Point mutations in a nanobody designed against a Rhodobacterales DUF192 domain-containing protein

Target, the DUF192 domain-containing protein: MSLKGDWGQADFSVEIADEPDERSLGLMNRPEMPQQAGMLFIYERPQSVSFWMRNTLIPLDMIFIDEDGQVQKVHENAVPLDETPIFGGADILAVLEINGGLASKLGIAEGTLVRHQDLPQDSAAWACE

Starting nanobody (VHH): QVQLQESGGGLVQAGGSLRLSCTTSGFTFSDYIISWFRQAPGEEREFVGAIRSISGTTDYADSVKGRFTISRDNAKNTFYLQMNSLKTEDTAVYYCARASSLNSRPLHLVWGQGTQVTVSS

Computed backbone of the complex, before any changes:
Amino acid sequence: MSLKGDWGQADFSVEIADEPDERSLGLMNRPEMPQQAGMLFIYERPQSVSFWMRNTLIPLDMIFIDEDGQVQKVHENAVPLDETPIFGGADILAVLEINGGLASKLGIAEGTLVRHQDLPQDSAAWACE
Amino acid sequence: QVQLQESGGGLVQAGGSLRLSCTTSGFTFSDYIISWFRQAPGEEREFVGAIRSISGTTDYADSVKGRFTISRDNAKNTFYLQMNSLKTEDTAVYYCARASSLNSRPLHLVWGQGTQVTVSS
């Protein structure tokens, strides 16, 4: 999975959560995740998306992505085990979770373009080749 | 089916106070979360605070801590957002939302229609 913007480019090795049971579990109960790893949650269609950190043991950055592969919101440093709801947006197709603090360190922000084969290619701002 | 109705919005001067209400339908023995969010024109919807239905445990965004208080009235199925020391920056549409699917990383939020709060200088 690749991300690019005015800040540069970064690549992550992602697990895919594109079924209801996979999305429900997410990164729960994981004691760690490699710095270049992440989880990409994919929905069947754009919708309102919210998350929390229930049963989640590591800090995460949550990157909310629309159907065009554009980042709409970055929620940085979600606190482990924090059950405060996090609203990601109304027209979200995918969510990338990476280790907390990486988005700020890399400069990942709203308007960042993302590329992955499991995202819609016909409408993509940055399609796979 | 859960339904939410906000009320109590209006115009208030800076430094003033206002109390919003969120009435929810549907009975459950399971815990749920009532959250308050707000959205100013051209801004994203932001978290304000939340309350657990059973324990009454509250949490607040840093921008409102010490000024806003969330409470509940069990007899009326109603949750309140008491807003004190209001600032012009608090001008927004305020939404209540009820979280379900509490055993899942994604939360399903059911939203109210919103109520306008306008803080004048």

The site centred on target residues Ser50, Phe51 and Trp52, which offered both backbone hydrogen bonds and aromatic surface. The binder's CDR3 loop lay along them and reached target Ser24, Met28 and Glu97. The binder's CDR2 and framework met a second stretch of the target, running from the acidic Asp82 and Glu83 through Thr84 and Pro85 to Phe87.

All structures were computed, and every effect on binding is a prediction drawn from them rather than a measurement. Residues are numbered sequentially along each chain, without an antibody numbering scheme. Each mutant was compared with its parent, the best design up to that point.

There was reason to expect that mutating binder isoleucine 33 to leucine, in CDR1, would make binding much stronger. Ile33 had rested against target Trp52, whereas Leu33 only grazed Trp52 and Pro85. The two side chains differ in where they branch, which might affect how neighbouring loops settle, but the contacts did not explain so large a gain. Leu33 was carried forward.

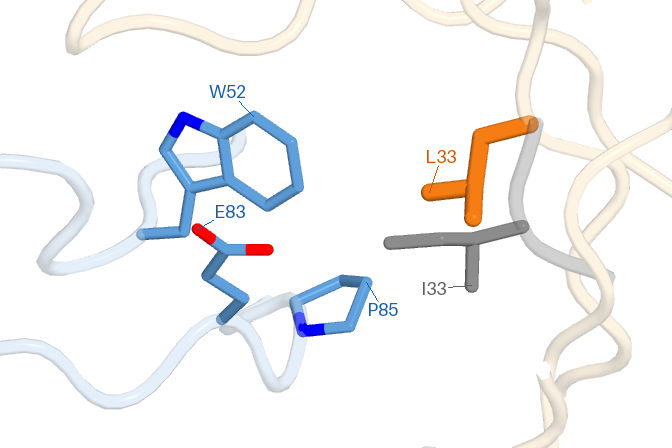
Isoleucine 33 to leucine, with the old side chain in gray, the new one in orange, and target Trp52, Glu83 and Pro85 in blue. Dashes in these pictures mark polar contacts in a single prediction; only those that persist from model to model count as bonds in the text.

As a result of changing binder arginine 105 to tyrosine, in CDR3, predicted affinity decreased sharply. Arg105 had formed a salt bridge with target Glu97, hydrogen bonded to Thr56 and the Trp52 backbone, and packed against Met28, Phe51 and Thr56. Its main chain also paired with those of target Ser24 and Trp52. The mutant could not be placed reliably on the target, perhaps because a rigid, uncharged ring could neither follow arginine's path nor replace its charge. Arg105 was kept.

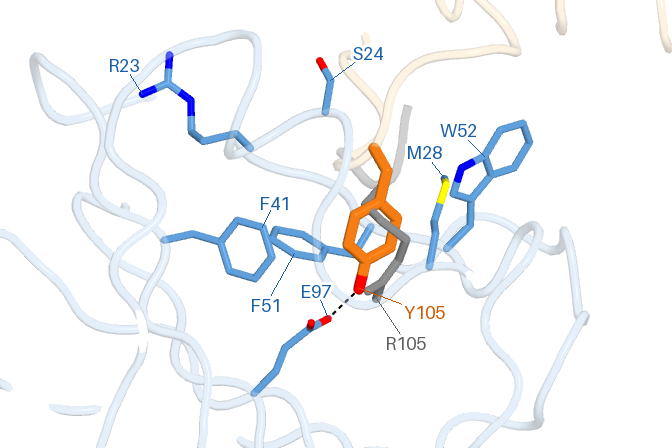
Arginine 105 to tyrosine, among target residues including Met28, Phe51, Trp52 and Glu97.

If leucine 107 in CDR3 was changed to tyrosine, the binder was predicted to bind far worse. In the parent, Leu107 shared a backbone hydrogen bond with target Ser50 and nestled against Ser50, Trp52 and Pro85, linking the two stretches of the site. No dependable arrangement of the complex emerged with tyrosine, whose longer, polar-tipped side chain may not have fitted this largely nonpolar space. The parent was unchanged.

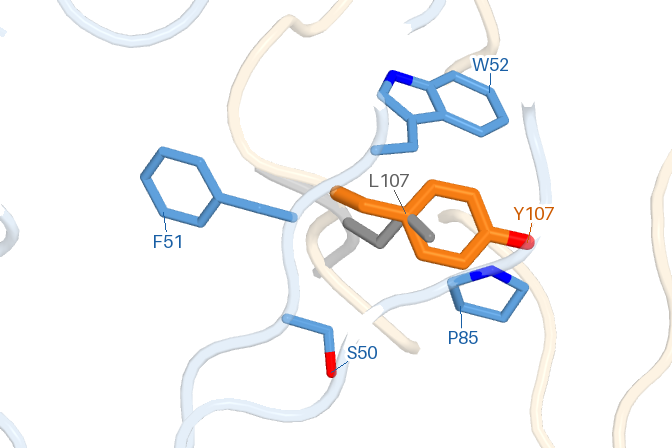
Leucine 107 to tyrosine, beside target Ser50, Phe51, Trp52 and Pro85.

There were grounds to expect much weaker binding from mutating binder leucine 107 to serine. The position of this mutant on the target was also uncertain. A small hydroxyl side chain is unlikely to clash, so the more plausible cost was the loss of leucine's hydrophobic contact with target Trp52 and Pro85. Leu107 remained.

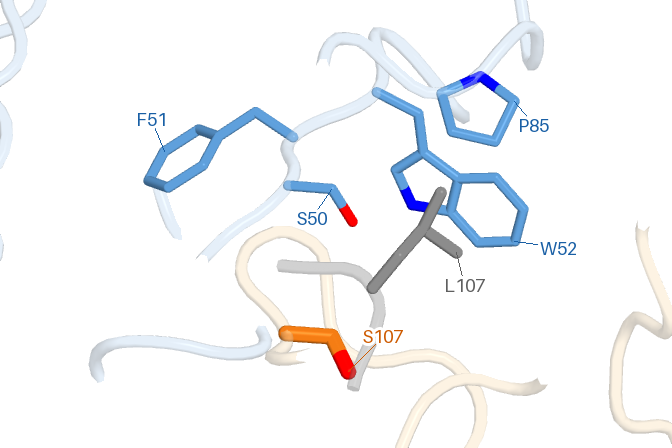
Leucine 107 to serine, with target Ser50, Phe51, Trp52 and Pro85.

With the mutation of binder asparagine 103 to histidine, in CDR3, computed affinity decreased. Both side chains made only glancing contact with target Ser24, Met28 and Arg54, and binder Leu33 even gained packing against target Pro85. The contacts therefore gave no clear reason for the decline, and the mutation was dropped.

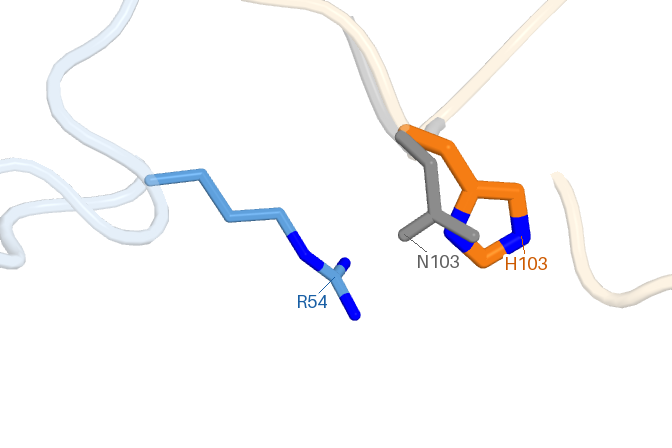
Asparagine 103 to histidine, near target Arg54.

When leucine 107 was changed to tryptophan, the binder was expected to bind the target far worse. Leucine's fit against target Ser50, Trp52 and Pro85 gave way to a complex that could not be modelled with confidence. Tryptophan has ample nonpolar surface, so the result suggested that size and shape mattered here as well as hydrophobicity. The parent was retained.

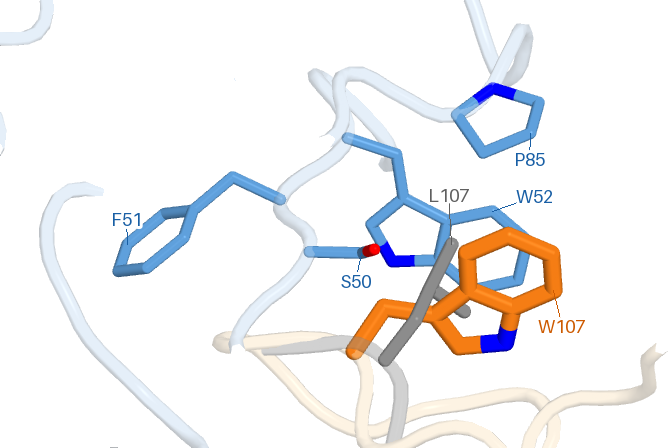
Leucine 107 to tryptophan, alongside target Ser50, Phe51, Trp52 and Pro85.

There was reason to expect that changing binder proline 106 to phenylalanine, in CDR3, would weaken binding. Pro106 had lain against target Arg23 and Phe51, while the phenyl ring met Tyr43 and Val49 instead. These new hydrophobic contacts apparently did not make up for the ones given up, and Pro106 stayed.

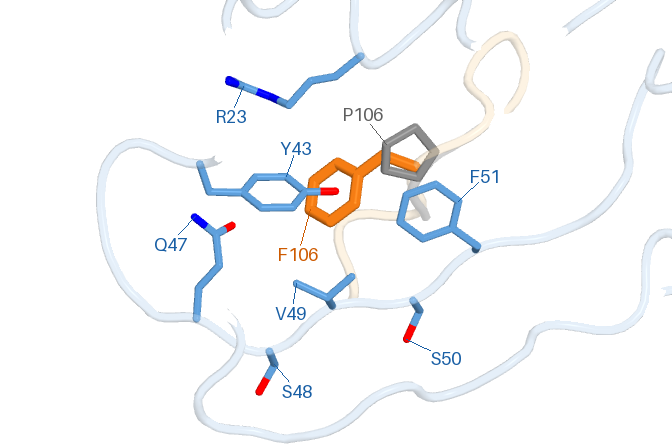
Proline 106 to phenylalanine, among target residues including Arg23, Tyr43, Val49 and Phe51.

As a result of mutating binder asparagine 103 to leucine, modelled affinity fell. Leu103 still brushed target Ser24 and Met28 but no longer reached Arg54. Histidine had kept that marginal contact and also fared worse, so its loss was not a shared explanation. A small polar amide may suit the conformation of the loop, although the contacts did not establish this. Asn103 was kept.

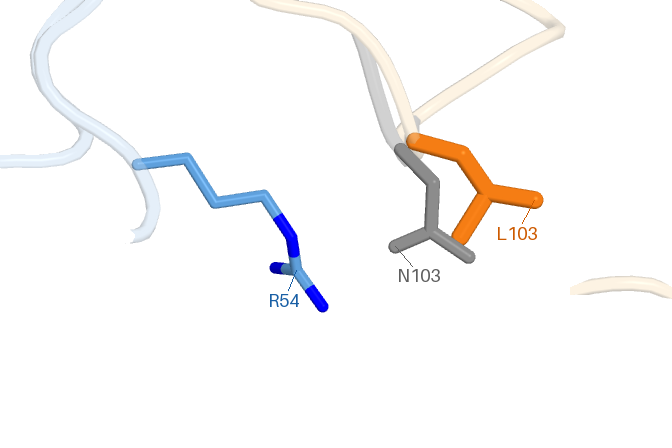
Asparagine 103 to leucine, shown with target Arg54.

If aspartate 59 in CDR2 was changed to serine, the binder was predicted to bind about equally well. Asp59 had hydrogen bonded to target Thr84 but sat close to another negative charge, target Asp82. Ser59 made no consistent contact with the target, so relief from repulsion may have roughly cancelled the loss of the hydrogen bond. The mutation was not adopted.

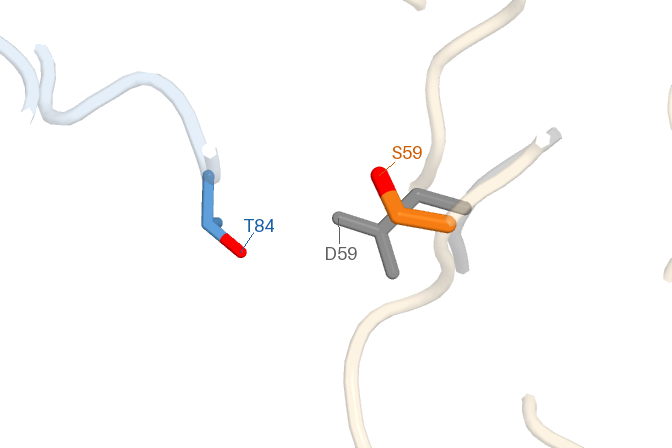
Aspartate 59 to serine, near target Thr84.

Weaker binding was to be expected from changing binder arginine 105 to valine. Val105 preserved the main-chain hydrogen bonds with target Ser24 and Trp52 and packed against Gly26, Met28, Phe41 and Phe51. It lacked the salt bridge to target Glu97 and the side-chain hydrogen bonds to Thr56 and the Trp52 backbone, which probably accounted for the decline. The penalty was smaller than with tyrosine, consistent with a compact residue letting the loop stay seated. The parent kept Arg105.

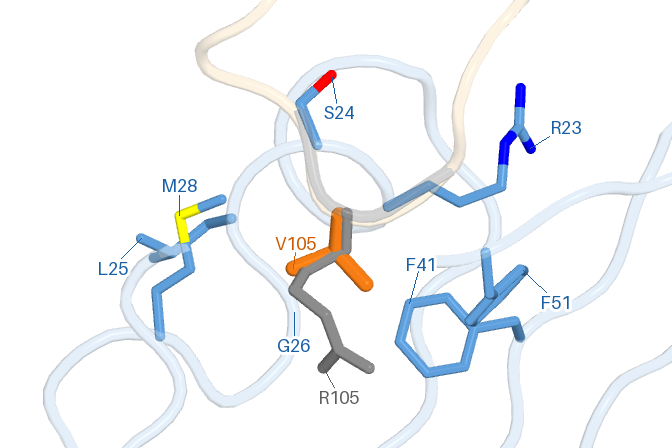
Arginine 105 to valine, among target residues including Ser24, Gly26, Met28, Phe41 and Phe51.

Following the mutation of binder proline 106 to glycine, predicted affinity dropped steeply. Proline's packing against target Arg23 and Phe51 dwindled to faint contact with those residues, Tyr43 and Ser50, and binder Arg105 also lost its packing against Phe51. Glycine has no side chain and frees the backbone, so it probably left a gap while loosening the loop. It was not carried forward.

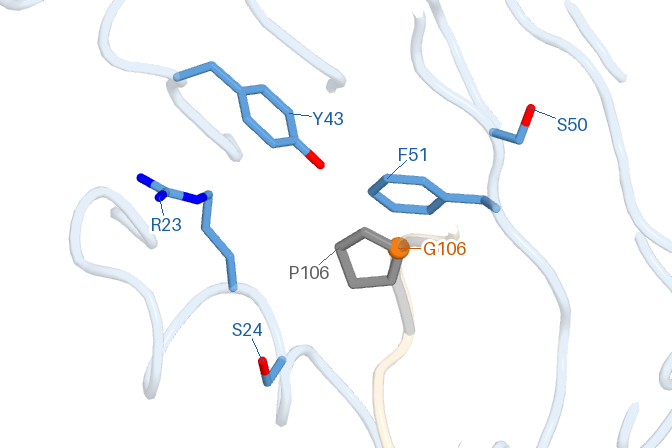
Proline 106 to glycine, with target Arg23, Ser24, Tyr43, Ser50 and Phe51.

With leucine 102 in CDR3 changed to methionine, the binder was expected to bind less well. Both residues leaned on target Trp52 and hydrogen bonded through their backbone to Arg54, so the contacts did not distinguish them. One possibility is that the more flexible, unbranched methionine cost more to hold in place. Leu102 was retained.

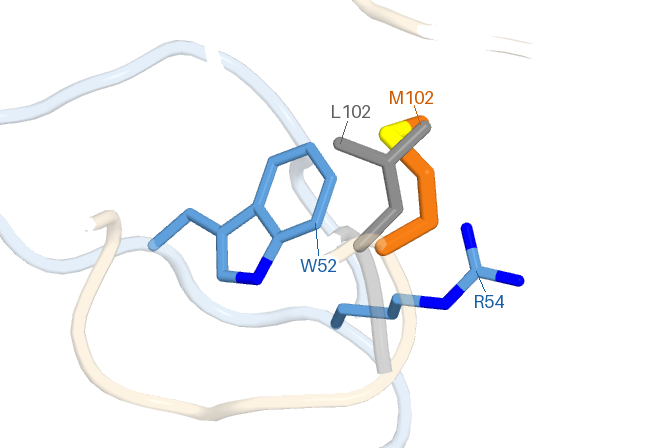
Leucine 102 to methionine, beside target Trp52 and Arg54.

There was reason to expect that mutating binder aspartate 59 to lysine would make binding stronger. The like-charge pairing with target Asp82 became a salt bridge, and packing against Thr84 replaced the hydrogen bond to it. Binder Phe37, in the framework, also gained contact with target Pro85. Because simply removing the charge with serine had made little difference, the benefit probably came from lysine's own interactions with this acidic loop. The mutant, carrying Leu33 and Lys59, became the parent.

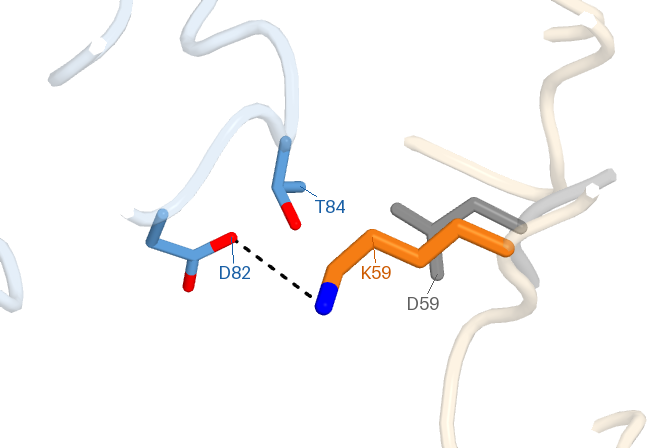
Aspartate 59 to lysine, with target Asp82 and Thr84.

After the change of binder proline 106 to histidine, computed affinity held at about the parent's level. His106 kept the contact with target Phe51 and exchanged Arg23 for Tyr43, while binder Arg105 gained packing against target Ser24 and lost it against Phe51. Proline's rigidity thus seemed dispensable. Of the replacements at position 106, only histidine still packed against Phe51, which may be why it was tolerated. With no clear advantage, it was not adopted.

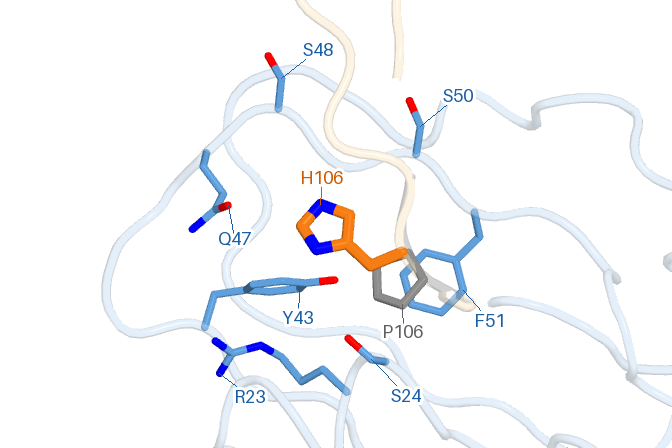
Proline 106 to histidine, among target residues including Arg23, Ser24, Tyr43 and Phe51.

If leucine 107 was changed to serine in the parent carrying Lys59, the binder was again predicted to bind far worse. Here Leu107 had contacted target Phe51 as well as Ser50, Trp52 and Pro85, and the mutant once more had no reliable placement. The added salt bridge in CDR2 apparently could not compensate for losing this hydrophobic anchor. Leu107 stayed.

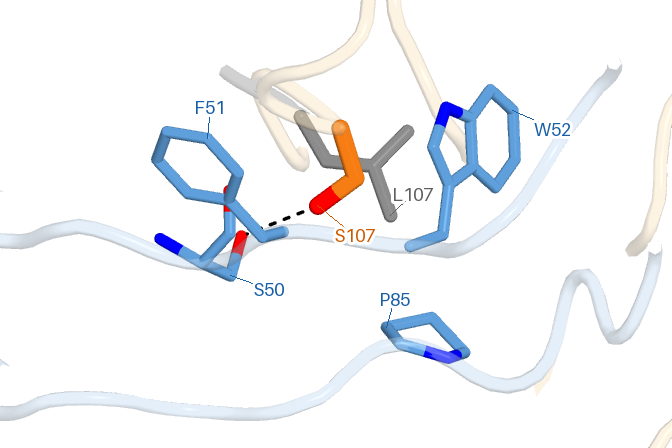
Leucine 107 to serine, drawn with target Ser50, Phe51, Trp52 and Pro85.

There were grounds to expect that changing binder leucine 102 to tryptophan would make binding weaker. Trp102 only skimmed target Trp52 and Arg54, losing both leucine's packing and the backbone hydrogen bond, possibly because the bulky indole displaced this part of the loop. Binder Leu33 gained contact with target Pro85 and binder Lys59 hydrogen bonded to target Thr84, but these additions seemed not to offset the loss. The parent was unchanged.

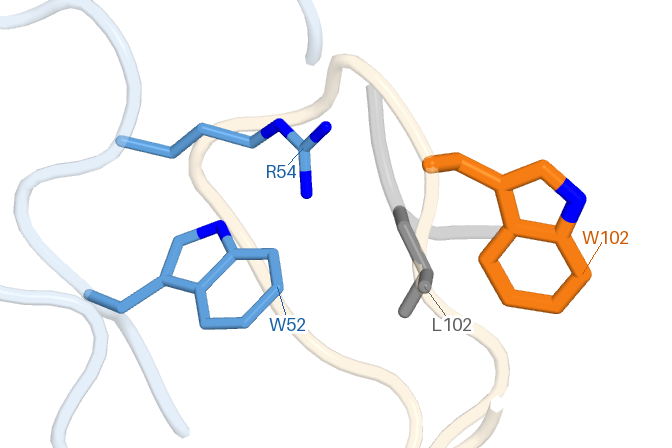
Leucine 102 to tryptophan, near target Trp52 and Arg54.

As a result of mutating binder serine 101 to aspartate, in CDR3, predicted affinity increased. Ser101 had made no lasting contact with the target, and Asp101 came only into light contact with target Ser24, too little to explain the gain. The carboxylate might have steadied the loop or improved the local electrostatics. Asp101 was carried forward.

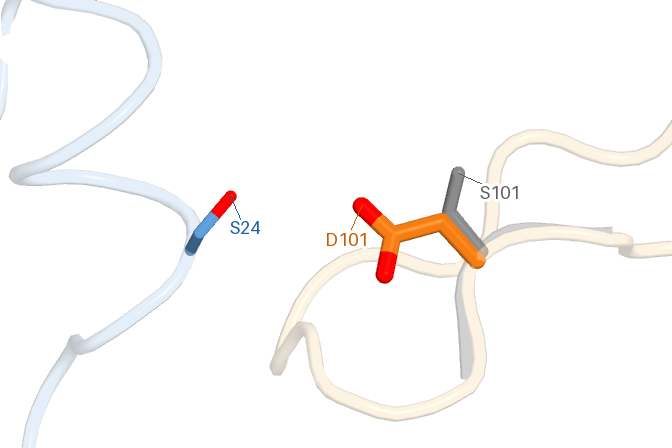
Serine 101 to aspartate, near target Ser24.

The best design overall combined isoleucine 33 to leucine, aspartate 59 to lysine and serine 101 to aspartate. Its interface was modelled with confidence, and it was predicted to bind far better than the starting nanobody.

Final sequence: QVQLQESGGGLVQAGGSLRLSCTTSGFTFSDYLISWFRQAPGEEREFVGAIRSISGTTKYADSVKGRFTISRDNAKNTFYLQMNSLKTEDTAVYYCARASDLNSRPLHLVWGQGTQVTVSS

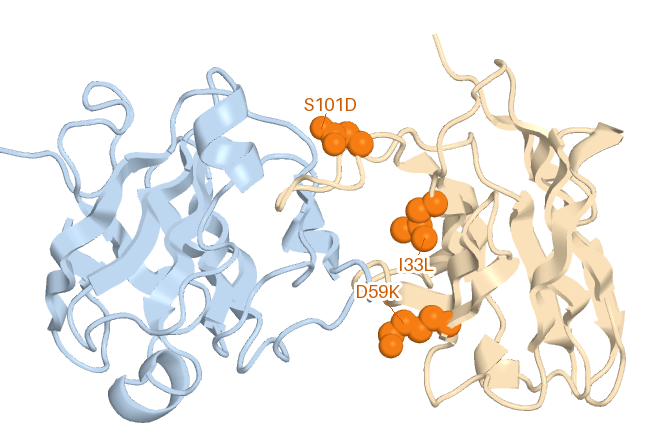
The final complex, with the target in pale blue, the binder in pale orange and the side chains that differ from the start as orange spheres.

Taken together, the predictions favored a CDR3 that paired its backbone with target Ser24, Ser50 and Trp52 and carried closely fitting side chains. On the binder, this meant arginine at 105 to reach target Glu97 and Thr56, leucine at 107 against target Trp52 and Pro85, leucine at 102 against Trp52, and proline or histidine at 106 against target Phe51. Lysine at binder position 59 complemented target Asp82. Binder Leu33, Asp101 and Asn103 were also preferred, for reasons their sparse contacts left open.

Other binder positions supported the interface but were not varied: Phe37, Arg45, Phe47 and Trp111 together covered target Thr84, Pro85 and Phe87, Arg52 paired with target Glu83, and Ser104 hydrogen bonded to target Ser24. The predictions argued most strongly against aromatic residues at binder positions 105 and 107, serine at 107 and glycine at 106. Less severely, they disfavored methionine or tryptophan at 102, histidine or leucine at 103, valine at 105 and phenylalanine at 106.